Side-chain substitutions in an antibody Fv against a Massilia DUF3617 protein

This site on the DUF3617 domain-containing protein from Massilia posed a mixed chemical problem. Its strands carried small hydroxyl groups beside bulky hydrophobic ones, and its loops presented glycines, cysteines and charges of both signs. A binder had to cover that surface while compensating for the water stripped from any polar group it buried.

The target sequence was: MKTIVLLGVLLSLASMAPANSQEDASGYTTLKGAYRTYSRGIGDPGDPTAADTKIMFSIDGKAAREMFDAMGKDVKDACTEGTGTRVRTKDQERLWCSRSKQGVYSCNFGFDLKSGKSIGGIVC

The starting Fv was: VH: QVQLVQSGAEVKKPGASVKVSCKASGYNIELYAHNWMRQAPGQGLEWMGWIYARYLETTYADKFQGRVTFTLDTSISTAYMELSRLRSDDTAVYYCARSRMYRFMPLGLDIWGQGTLVTVSS VL: DVVMTQSPLSLPVTLGQPASISCRSSQSVLTKDGANLLHWYLQKPGQSPQLLIYEAEYRASGVPDRFSGSGSGTDFTLKISRVEAEDVGVYYCMQSFKGLITFGQGTKLEIK

Predicted complex (target, then binder):
Amino acid sequence: MKTIVLLGVLLSLASMAPANSQEDASGYTTLKGAYRTYSRGIGDPGDPTAADTKIMFSIDGKAAREMFDAMGKDVKDACTEGTGTRVRTKDQERLWCSRSKQGVYSCNFGFDLKSGKSIGGIVC
Amino acid sequence: QVQLVQSGAEVKKPGASVKVSCKASGYNIELYAHNWMRQAPGQGLEWMGWIYARYLETTYADKFQGRVTFTLDTSISTAYMELSRLRSDDTAVYYCARSRMYRFMPLGLDIWGQGTLVTVSS
Amino acid sequence: DVVMTQSPLSLPVTLGQPASISCRSSQSVLTKDGANLLHWYLQKPGQSPQLLIYEAEYRASGVPDRFSGSGSGTDFTLKISRVEAEDVGVYYCMQSFKGLITFGQGTKLEIK
């Protein structure tokens, strides 16, 4: 029996680590989150429409934690001052991640769909 | 149909507690903040705080800190407000209202419950 | 705390005439990206409040275009171009900057 065949089988099995059961065939990890489209202010109480010009993503869980951990040091954030929430930002606060006092991670980022440019919705 | 339906009127004695329910329908309560306000007879609106299920976060107005507790039961789409150690000046109509939450700031209060009268008298 | 001050507190208006309500905040409610976290509500007699204007200038869905909001920072105005009978009630401004909410005292609009 050739040693190369056994090593290839073992390497193949090791590459299918069970901790990444949410990973798809392309090597992407699935995530959970929400998104919303809007046209004027992000506080628009109306339902999304096909004419909306902006999108905002809110992701949480493992992806948000990994992003938060990679974004350098905590920053002072006017929106969350005094609440115990930790905040990290990039791109002039257009990319915004938080870790709540309860240990919940979240990241917000979005785009103007006409221009493709990054937007922050509301930047404190 | 999006709506908030609150529990019925209550009469309490000073020193008691009251728990008001606010049942949501037509939307996922985990995606919105739920705010509590009160309005004493002939007076304006007073904000008591908010709860946001997604991050397990609450904020109480300083005046009510230590006397009020907000909870959610997402399995029955219901928000609760409990106010303890009631006084006669806690007599008011209590409202719940939802808002979108963005970066821990509540936005406009777009859907309101019908209000719950709580009367505190000896 | 941010204090919200409305004027006038009582506003008698003739049907069909314009009305204007002022709201002043003790601190700016303007964000770095130019949003104002200031909202307007109408409470009709015997009803819960309803959202009229969000983020100072945008009408909520279903609100007639005779209602408009303007202002920035600390000074805000709600205008009604032609008052109708259904506009009777108490108008409140509300700020929500930094995750804390305060209301103005209310302006009672009446038909005279």
């Amino acid at each position: 029996m050739k040693t190369i065949v056994l090593l290839g089988v073992l390497l193949s099995l090791a590459s299918m680590a069970p901790a990444n059961s949410q990973e798809d065939a392309s090597g992407y990890t699935t995530l959970k989150g929400a998104y919303r489209t809007y046209s004027r202010g992000i506080g628009d109480p109306g339902d999304p429409t096909a004419a909306d010009t902006k999108i905002m993503f809110s992701i949480d869980g493992k992806a948000a934690r990994e992003m938060f951990d990679a974004m350098g040091k905590d920053v002072k954030d006017a929106c969350t001052e005094g609440t115990g929430t930790r905040v990290r930002t990039k791109d002039q606060e257009r990319l915004w991640c938080s870790r709540s006092k309860q240990g919940v991670y979240s990241c917000n980022f979005g785009f103007d769909l006409k221009s493709g440019k990054s937007i922050g919705g509301i930047v404190c | 149909q999006v709506q908030l339906v609150q529990s019925g009127a209550e009469v309490k004695k000073p020193g008691a507690s009251v728990k008001v329910s606010c049942k949501a329908s037509g939307y996922n309560i985990e995606l919105y903040a739920h705010n509590w306000m009160r309005q004493a007879p002939g007076q304006g609106l007073e904000w008591m705080g908010w709860i946001y299920a997604r991050y397990l976060e609450t904020t109480y107005a300083d005046k009510f800190q230590g006397r009020v507790t907000f909870t959610l039961d997402t399995s029955i789409s219901t928000a609760y407000m409990e106010l303890s150690r009631l006084r006669s000046d806690d007599t008011a109509v209590y409202y719940c209202a939802r808002s979108r939450m963005y970066r821990f700031m509540p936005l406009g209060l777009d859907i309101w419950g019908q209000g719950t009268l709580v009367t505190v008298s000896s | 705390d941010v204090v919200m001050t409305q004027s006038p507190l009582s506003l008698p208006v003739t049907l069909g005439q314009p009305a204007s309500i002022s709201c002043r905040s003790s601190q700016s409610v303007l964000t770095k990206d130019g949003a104002n976290l200031l909202h307007w509500y109408l409470q009709k007699p015997g009803q819960s409040p309803q959202l009229l204007i969000y983020e100072a200038e945008y009408r909520a869905s279903g609100v007639p275009d005779r209602f408009s909001g303007s202002g920035s920072g600390t000074d805000f105005t709600l205008k009604i171009s032609r008052v109708e009978a259904e506009d009777v009630g108490v108008y409140y401004c509300m700020q929500s900057f930094k995750g804390l909410i305060t209301f103005g005292q209310g302006t009672k609009l009446e038909i005279k």

None of these binders was made or assayed, and all structures and binding effects are predictions. Numbering is sequential along each chain. Binder residues are labelled VH or VL, and unlabelled residues belong to the target.

The first design changed VL alanine 35 to glycine in CDR-L1, where the alanine only grazed Ile122. Predicted binding was unchanged, so the starting Fv remained the parent sequence. Glycine made no lasting target contact, suggesting that the methyl group had contributed little.

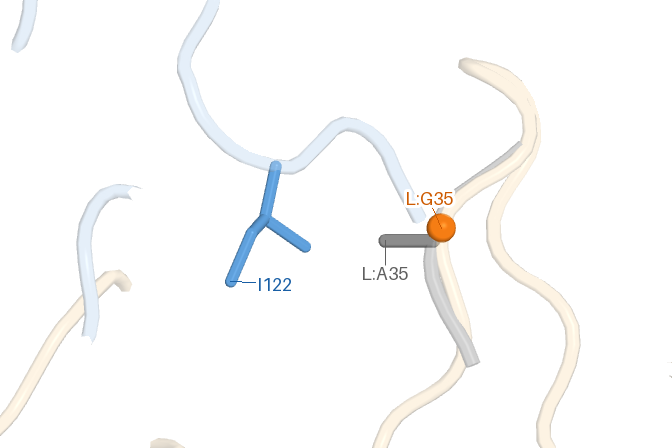
VL alanine 35 to glycine beside Ile122, with the old side chain in gray, the new one in orange and the target in blue. The close-ups each come from a single predicted structure, whose polar contacts are dashed; the text counts only contacts that most of the models share.

VL glutamate 55 to aspartate shortened a CDR-L2 side chain that rested on Gly41 and hydrogen bonded to the Gly43 backbone. The calculation had no real preference, and the substitution was not kept. Aspartate traded those contacts for a salt bridge with Arg40, but sat near the negative Asp44, so gains and losses may have cancelled.

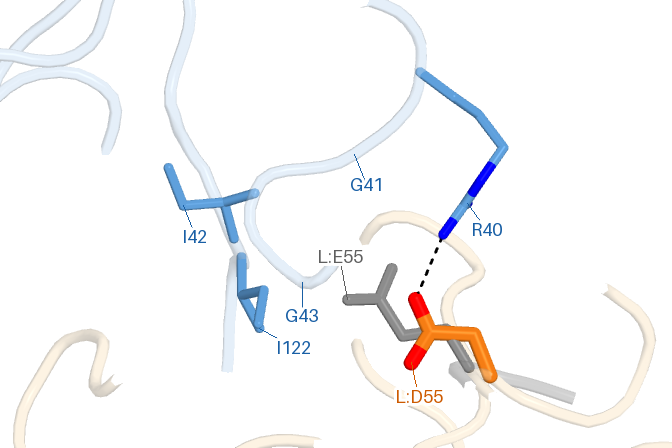
VL glutamate 55 to aspartate, with target Arg40, Gly41, Ile42 and Gly43.

The next design combined VH glutamate 57 to serine with VH tyrosine 102 to serine. The CDR-H2 glutamate had hydrogen bonded to Ser100 and the Lys101 backbone. The CDR-H3 tyrosine had nestled among Ile42, Met56, Asn108 and Gly120 through Ile122, bonding to the Gly120 backbone. Predicted affinity decreased sharply, and no reliable binding geometry emerged. Losing the well-packed ring was a plausible cause, although this design could not separate the two substitutions.

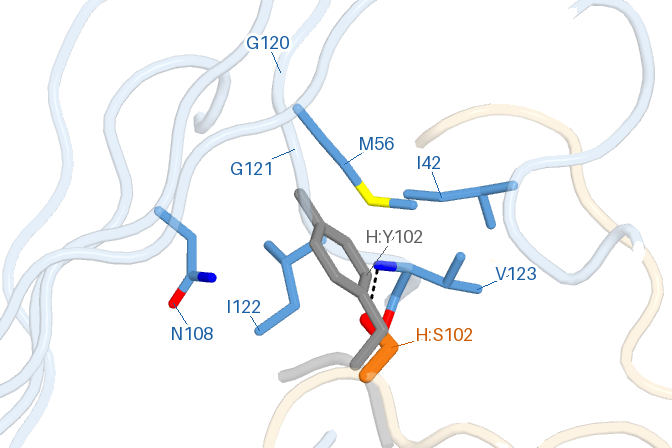
VH tyrosine 102 to serine among target Ile42, Met56, Asn108 and Gly120 through Val123.

VL lysine 32 to histidine replaced a CDR-L1 residue that formed a salt bridge with Glu93, lay against Val123 and Cys124, and shared a main-chain hydrogen bond with Val123. The calculation strongly disfavored it. The complex was too uncertain to read contacts from, but a shorter, mostly neutral histidine probably could not reproduce lysine's reach and charge.

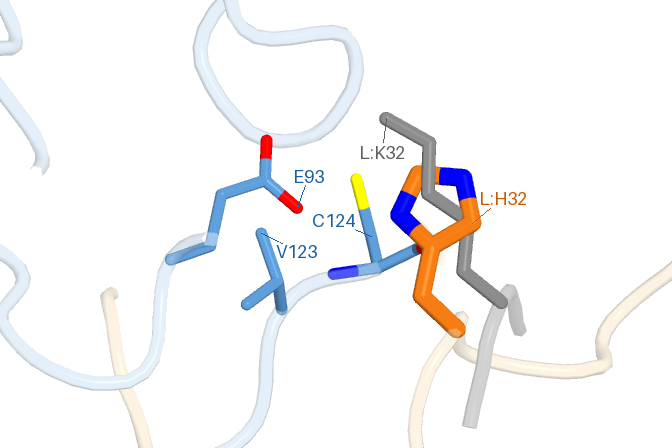
VL lysine 32 to histidine near target Glu93, Val123 and Cys124.

In CDR-H3, VH arginine 103 to methionine altered a residue that leaned on Trp96 and hydrogen bonded to the backbones of Glu93, Gly120 and Ile122. Predicted binding was greatly reduced, and the Fv could not be placed with confidence. Methionine's side chain has no hydrogen bond donors, which likely left that backbone network unsatisfied.

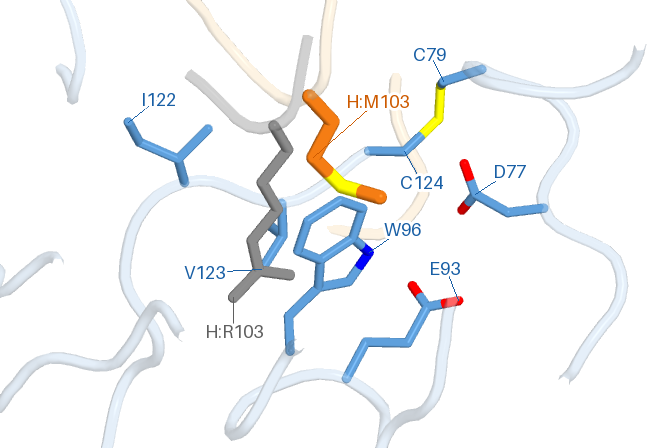
VH arginine 103 to methionine, with target Glu93, Trp96 and Ile122.

Its neighbor was changed next, VH phenylalanine 104 to leucine. The ring had touched Thr80, Thr85, Trp96 and Ser100. Predicted affinity stayed about level, and the parent sequence was retained. Leucine reached only the threonines, implying that the ring's other contacts were dispensable.

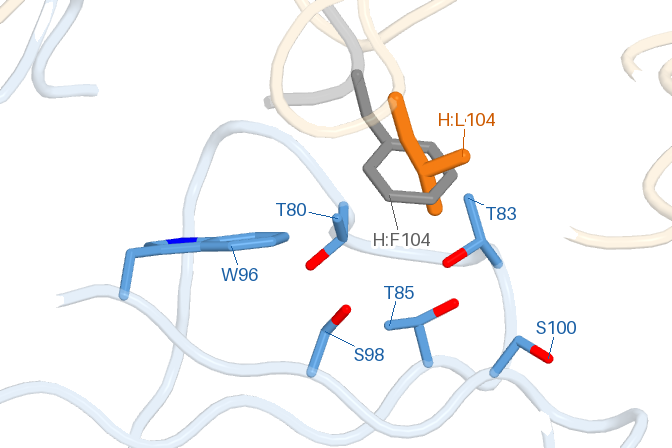
VH phenylalanine 104 to leucine, with target Thr80, Thr85, Trp96 and Ser100.

VH tyrosine 102 to arginine revisited the ring lodged between Ile42, Met56 and Ile122, this time as a single substitution. A large decrease in predicted affinity followed, with no dependable model of the complex. Even a long, hydrogen-bonding side chain did not replace tyrosine, probably because this largely nonpolar spot suited an uncharged ring.

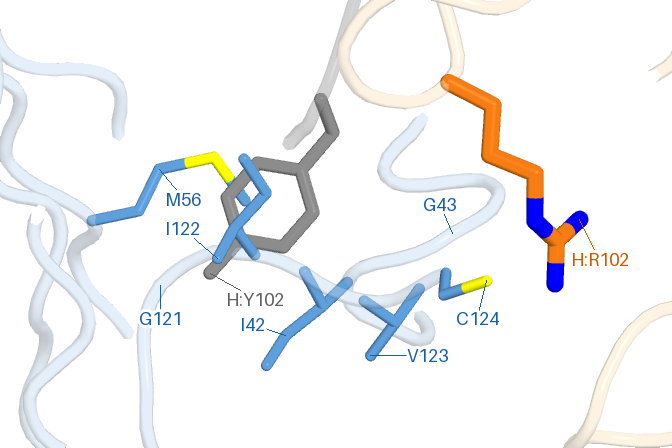
VH tyrosine 102 to arginine among target Ile42, Met56, Gly121 and Ile122.

Another design paired VH tyrosine 55 to glutamine with VH phenylalanine 104 to glutamine. The CDR-H2 tyrosine had touched and hydrogen bonded to Ser106, while the phenylalanine covered the patch around Thr80 and Thr85. Predicted binding improved, and this became the parent sequence. VH Gln55 kept the Ser106 bond and met Val104, and VH Gln104 stayed against both threonines while adding a hydrogen bond to Thr85. Amides may have matched these hydroxyl-rich surfaces better than rings, but neither substitution could be credited alone.

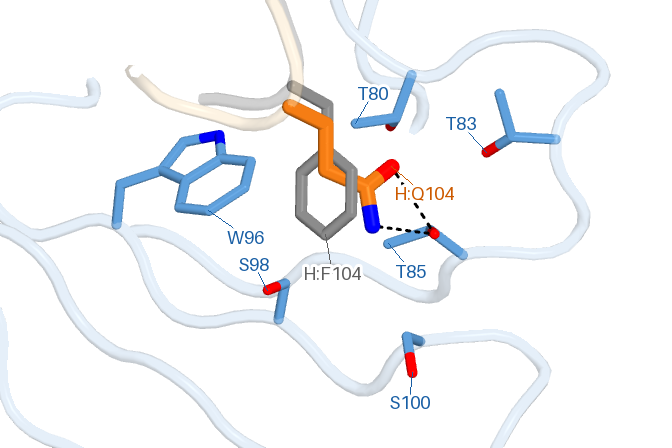
VH phenylalanine 104 to glutamine, with target Thr80, Thr83, Thr85 and Trp96.

VH glycine 108 to proline changed a CDR-H3 position with no persistent target contact. Predicted affinity increased, and the proline was carried forward. It settled against Gly43, while VH Met105 gained contact with Ile122 and VL Phe97 with Cys124. Proline probably added a small packing surface and may also have stiffened the loop in a useful shape.

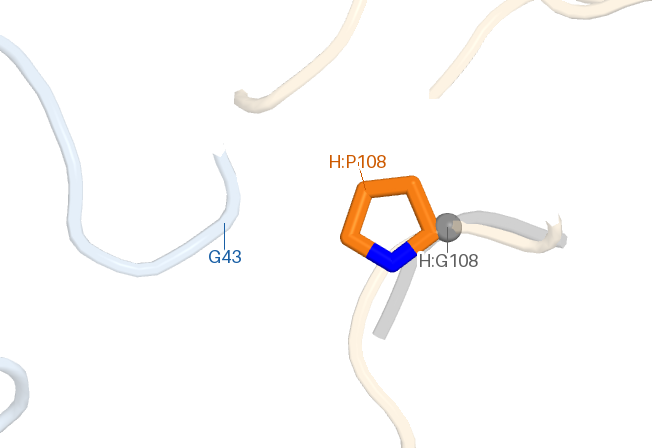
VH glycine 108 to proline beside target Gly43.

VL lysine 32 to asparagine was then combined with VL tyrosine 58 to tryptophan. The lysine had paired with Glu93 and held Val123 and Cys124, and the tyrosine had rested on Arg40. Predicted binding was reduced, so both were dropped. Tryptophan still lay on Arg40, whereas asparagine kept only its packing against Val123. Together with the histidine result, this pointed toward the loss of lysine, though a cost from tryptophan could not be excluded.

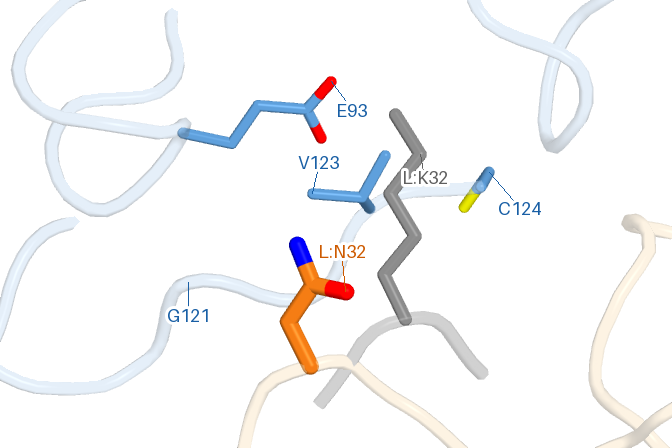
VL lysine 32 to asparagine, with target Glu93, Gly121, Val123 and Cys124.

VL glutamate 55 to methionine put a nonpolar chain where the acid had met Gly41 and the Gly43 backbone. This design was heavily disfavored by the calculation and gave no trustworthy bound structure. Since aspartate had been tolerated, the position seemed to need a carboxylate, or at least polarity, more than a particular length.

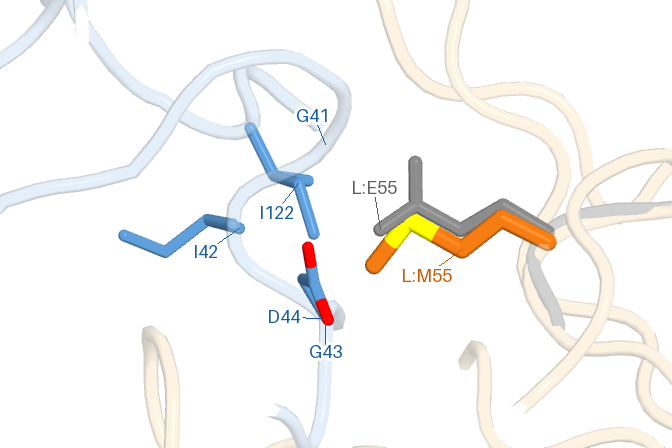
VL glutamate 55 to methionine, overlaid on the parent complex, with target Gly41 through Asp44.

VH leucine 56 to glutamate came with VH arginine 100 to tyrosine. The leucine had touched Val104, and the arginine had bonded to the Asp44 and Pro45 backbones while lying against the similarly charged Arg36. Predicted binding was essentially unchanged, and neither was adopted. Glutamate still touched Val104, and tyrosine lay on Arg36 without the backbone bonds. Relief of charge repulsion may have offset their loss.

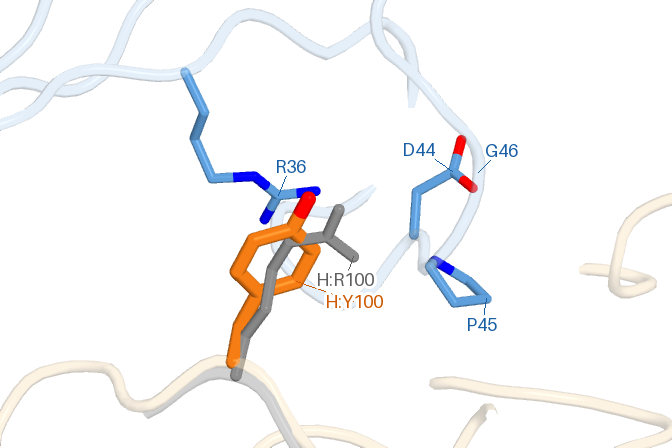
VH arginine 100 to tyrosine, with target Arg36, Asp44, Pro45 and Gly46.

VH arginine 54 to tryptophan was tried with VH leucine 107 to threonine. The arginine had bonded to Ser58 and formed a salt bridge with Asp60, and the leucine had covered Ile42 and Gly43. Predicted affinity fell steeply. The Fv shifted on the target, tryptophan found no stable partner, threonine retained only Gly43, and VH Gln55 lost Val104 and Ser106. Either the missing salt bridge or the reduced hydrophobic packing could have driven the shift.

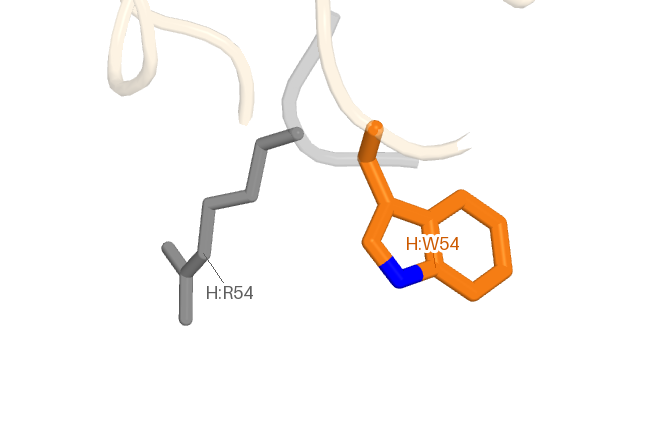
VH arginine 54 to tryptophan, with the parent Fv overlaid on the variant's position.

VH methionine 105 to isoleucine altered the CDR-H3 residue lying against Cys79, Ile122 and Cys124. The calculation favored it, and it joined the parent sequence. Isoleucine kept both cysteines but gave up Ile122, and small contacts elsewhere came and went. The contacts did not clearly explain the gain, though a less flexible, branched side chain may cost less to order on binding.

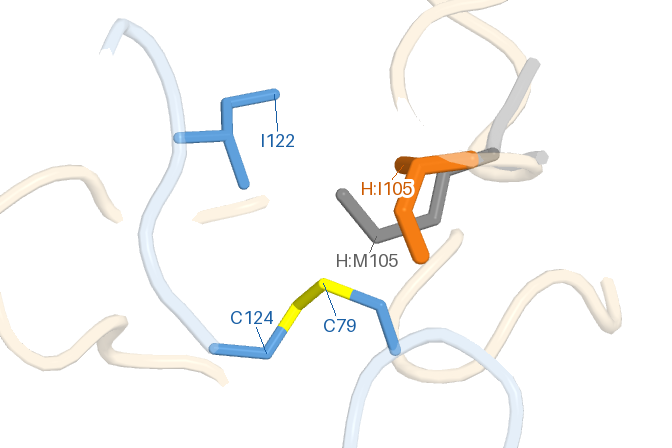
VH methionine 105 to isoleucine, with target Cys79, Ile122 and Cys124.

In CDR-L3, VL lysine 98 to asparagine replaced the salt bridge partner of Glu81. Predicted affinity hardly moved, and the parent sequence stood. Asparagine only brushed Ala78 and Cys79, so that ion pair apparently contributed little, perhaps because water competed for it.

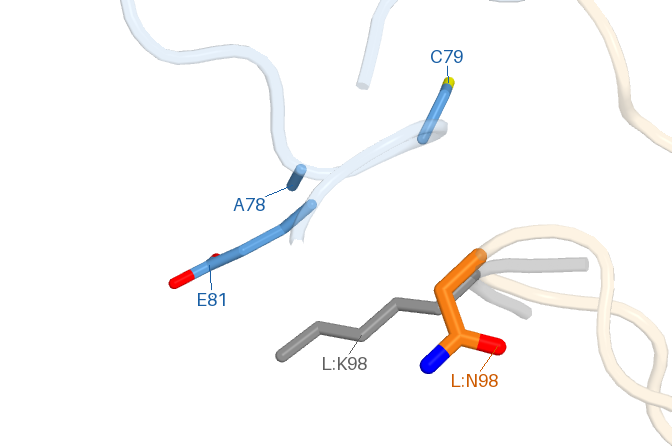
VL lysine 98 to asparagine near target Ala78, Cys79 and Glu81.

The best design overall carried four VH substitutions: tyrosine 55 to glutamine, phenylalanine 104 to glutamine, methionine 105 to isoleucine and glycine 108 to proline. Its predicted binding was much improved over the start, and its interface was modelled with confidence.

Its sequence was: VH: QVQLVQSGAEVKKPGASVKVSCKASGYNIELYAHNWMRQAPGQGLEWMGWIYARQLETTYADKFQGRVTFTLDTSISTAYMELSRLRSDDTAVYYCARSRMYRQIPLPLDIWGQGTLVTVSS VL: DVVMTQSPLSLPVTLGQPASISCRSSQSVLTKDGANLLHWYLQKPGQSPQLLIYEAEYRASGVPDRFSGSGSGTDFTLKISRVEAEDVGVYYCMQSFKGLITFGQGTKLEIK

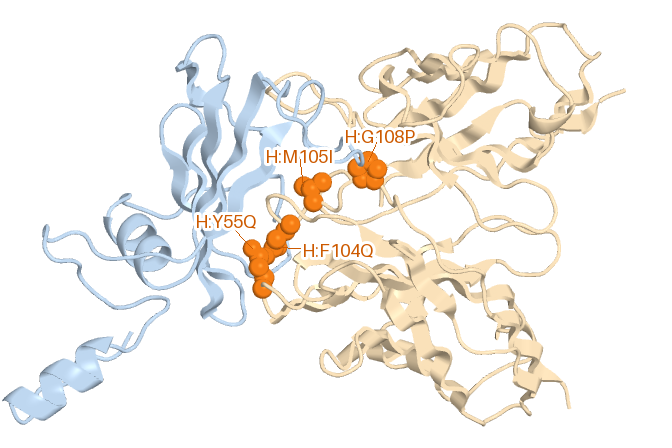
The whole final complex, with the target pale blue, the Fv pale orange and side chains that differ from the start as orange spheres.

For this target, the predictions favored a CDR-H3 anchored by the ring of VH Tyr102 between Ile42, Met56 and Ile122, and by VH Arg103 donating hydrogen bonds to target backbone. Around that core they preferred a branched hydrophobic residue at VH 105 against the cysteines, proline at VH 108 against Gly43, and glutamines at VH 55 and 104, assessed only together, facing target hydroxyls. In VL they favored lysine at position 32, reaching Glu93, and an acid at position 55 beside the Arg40 to Asp44 loop.

The calculation tolerated the changes tried at VL 35 and VL 98, and the joint change at VH 56 and VH 100. It argued against replacing the VH Tyr102 ring, putting nonpolar side chains at VH 103 or VL 55, removing the VL Lys32 charge, or giving up VH Arg54 and VH Leu107 together.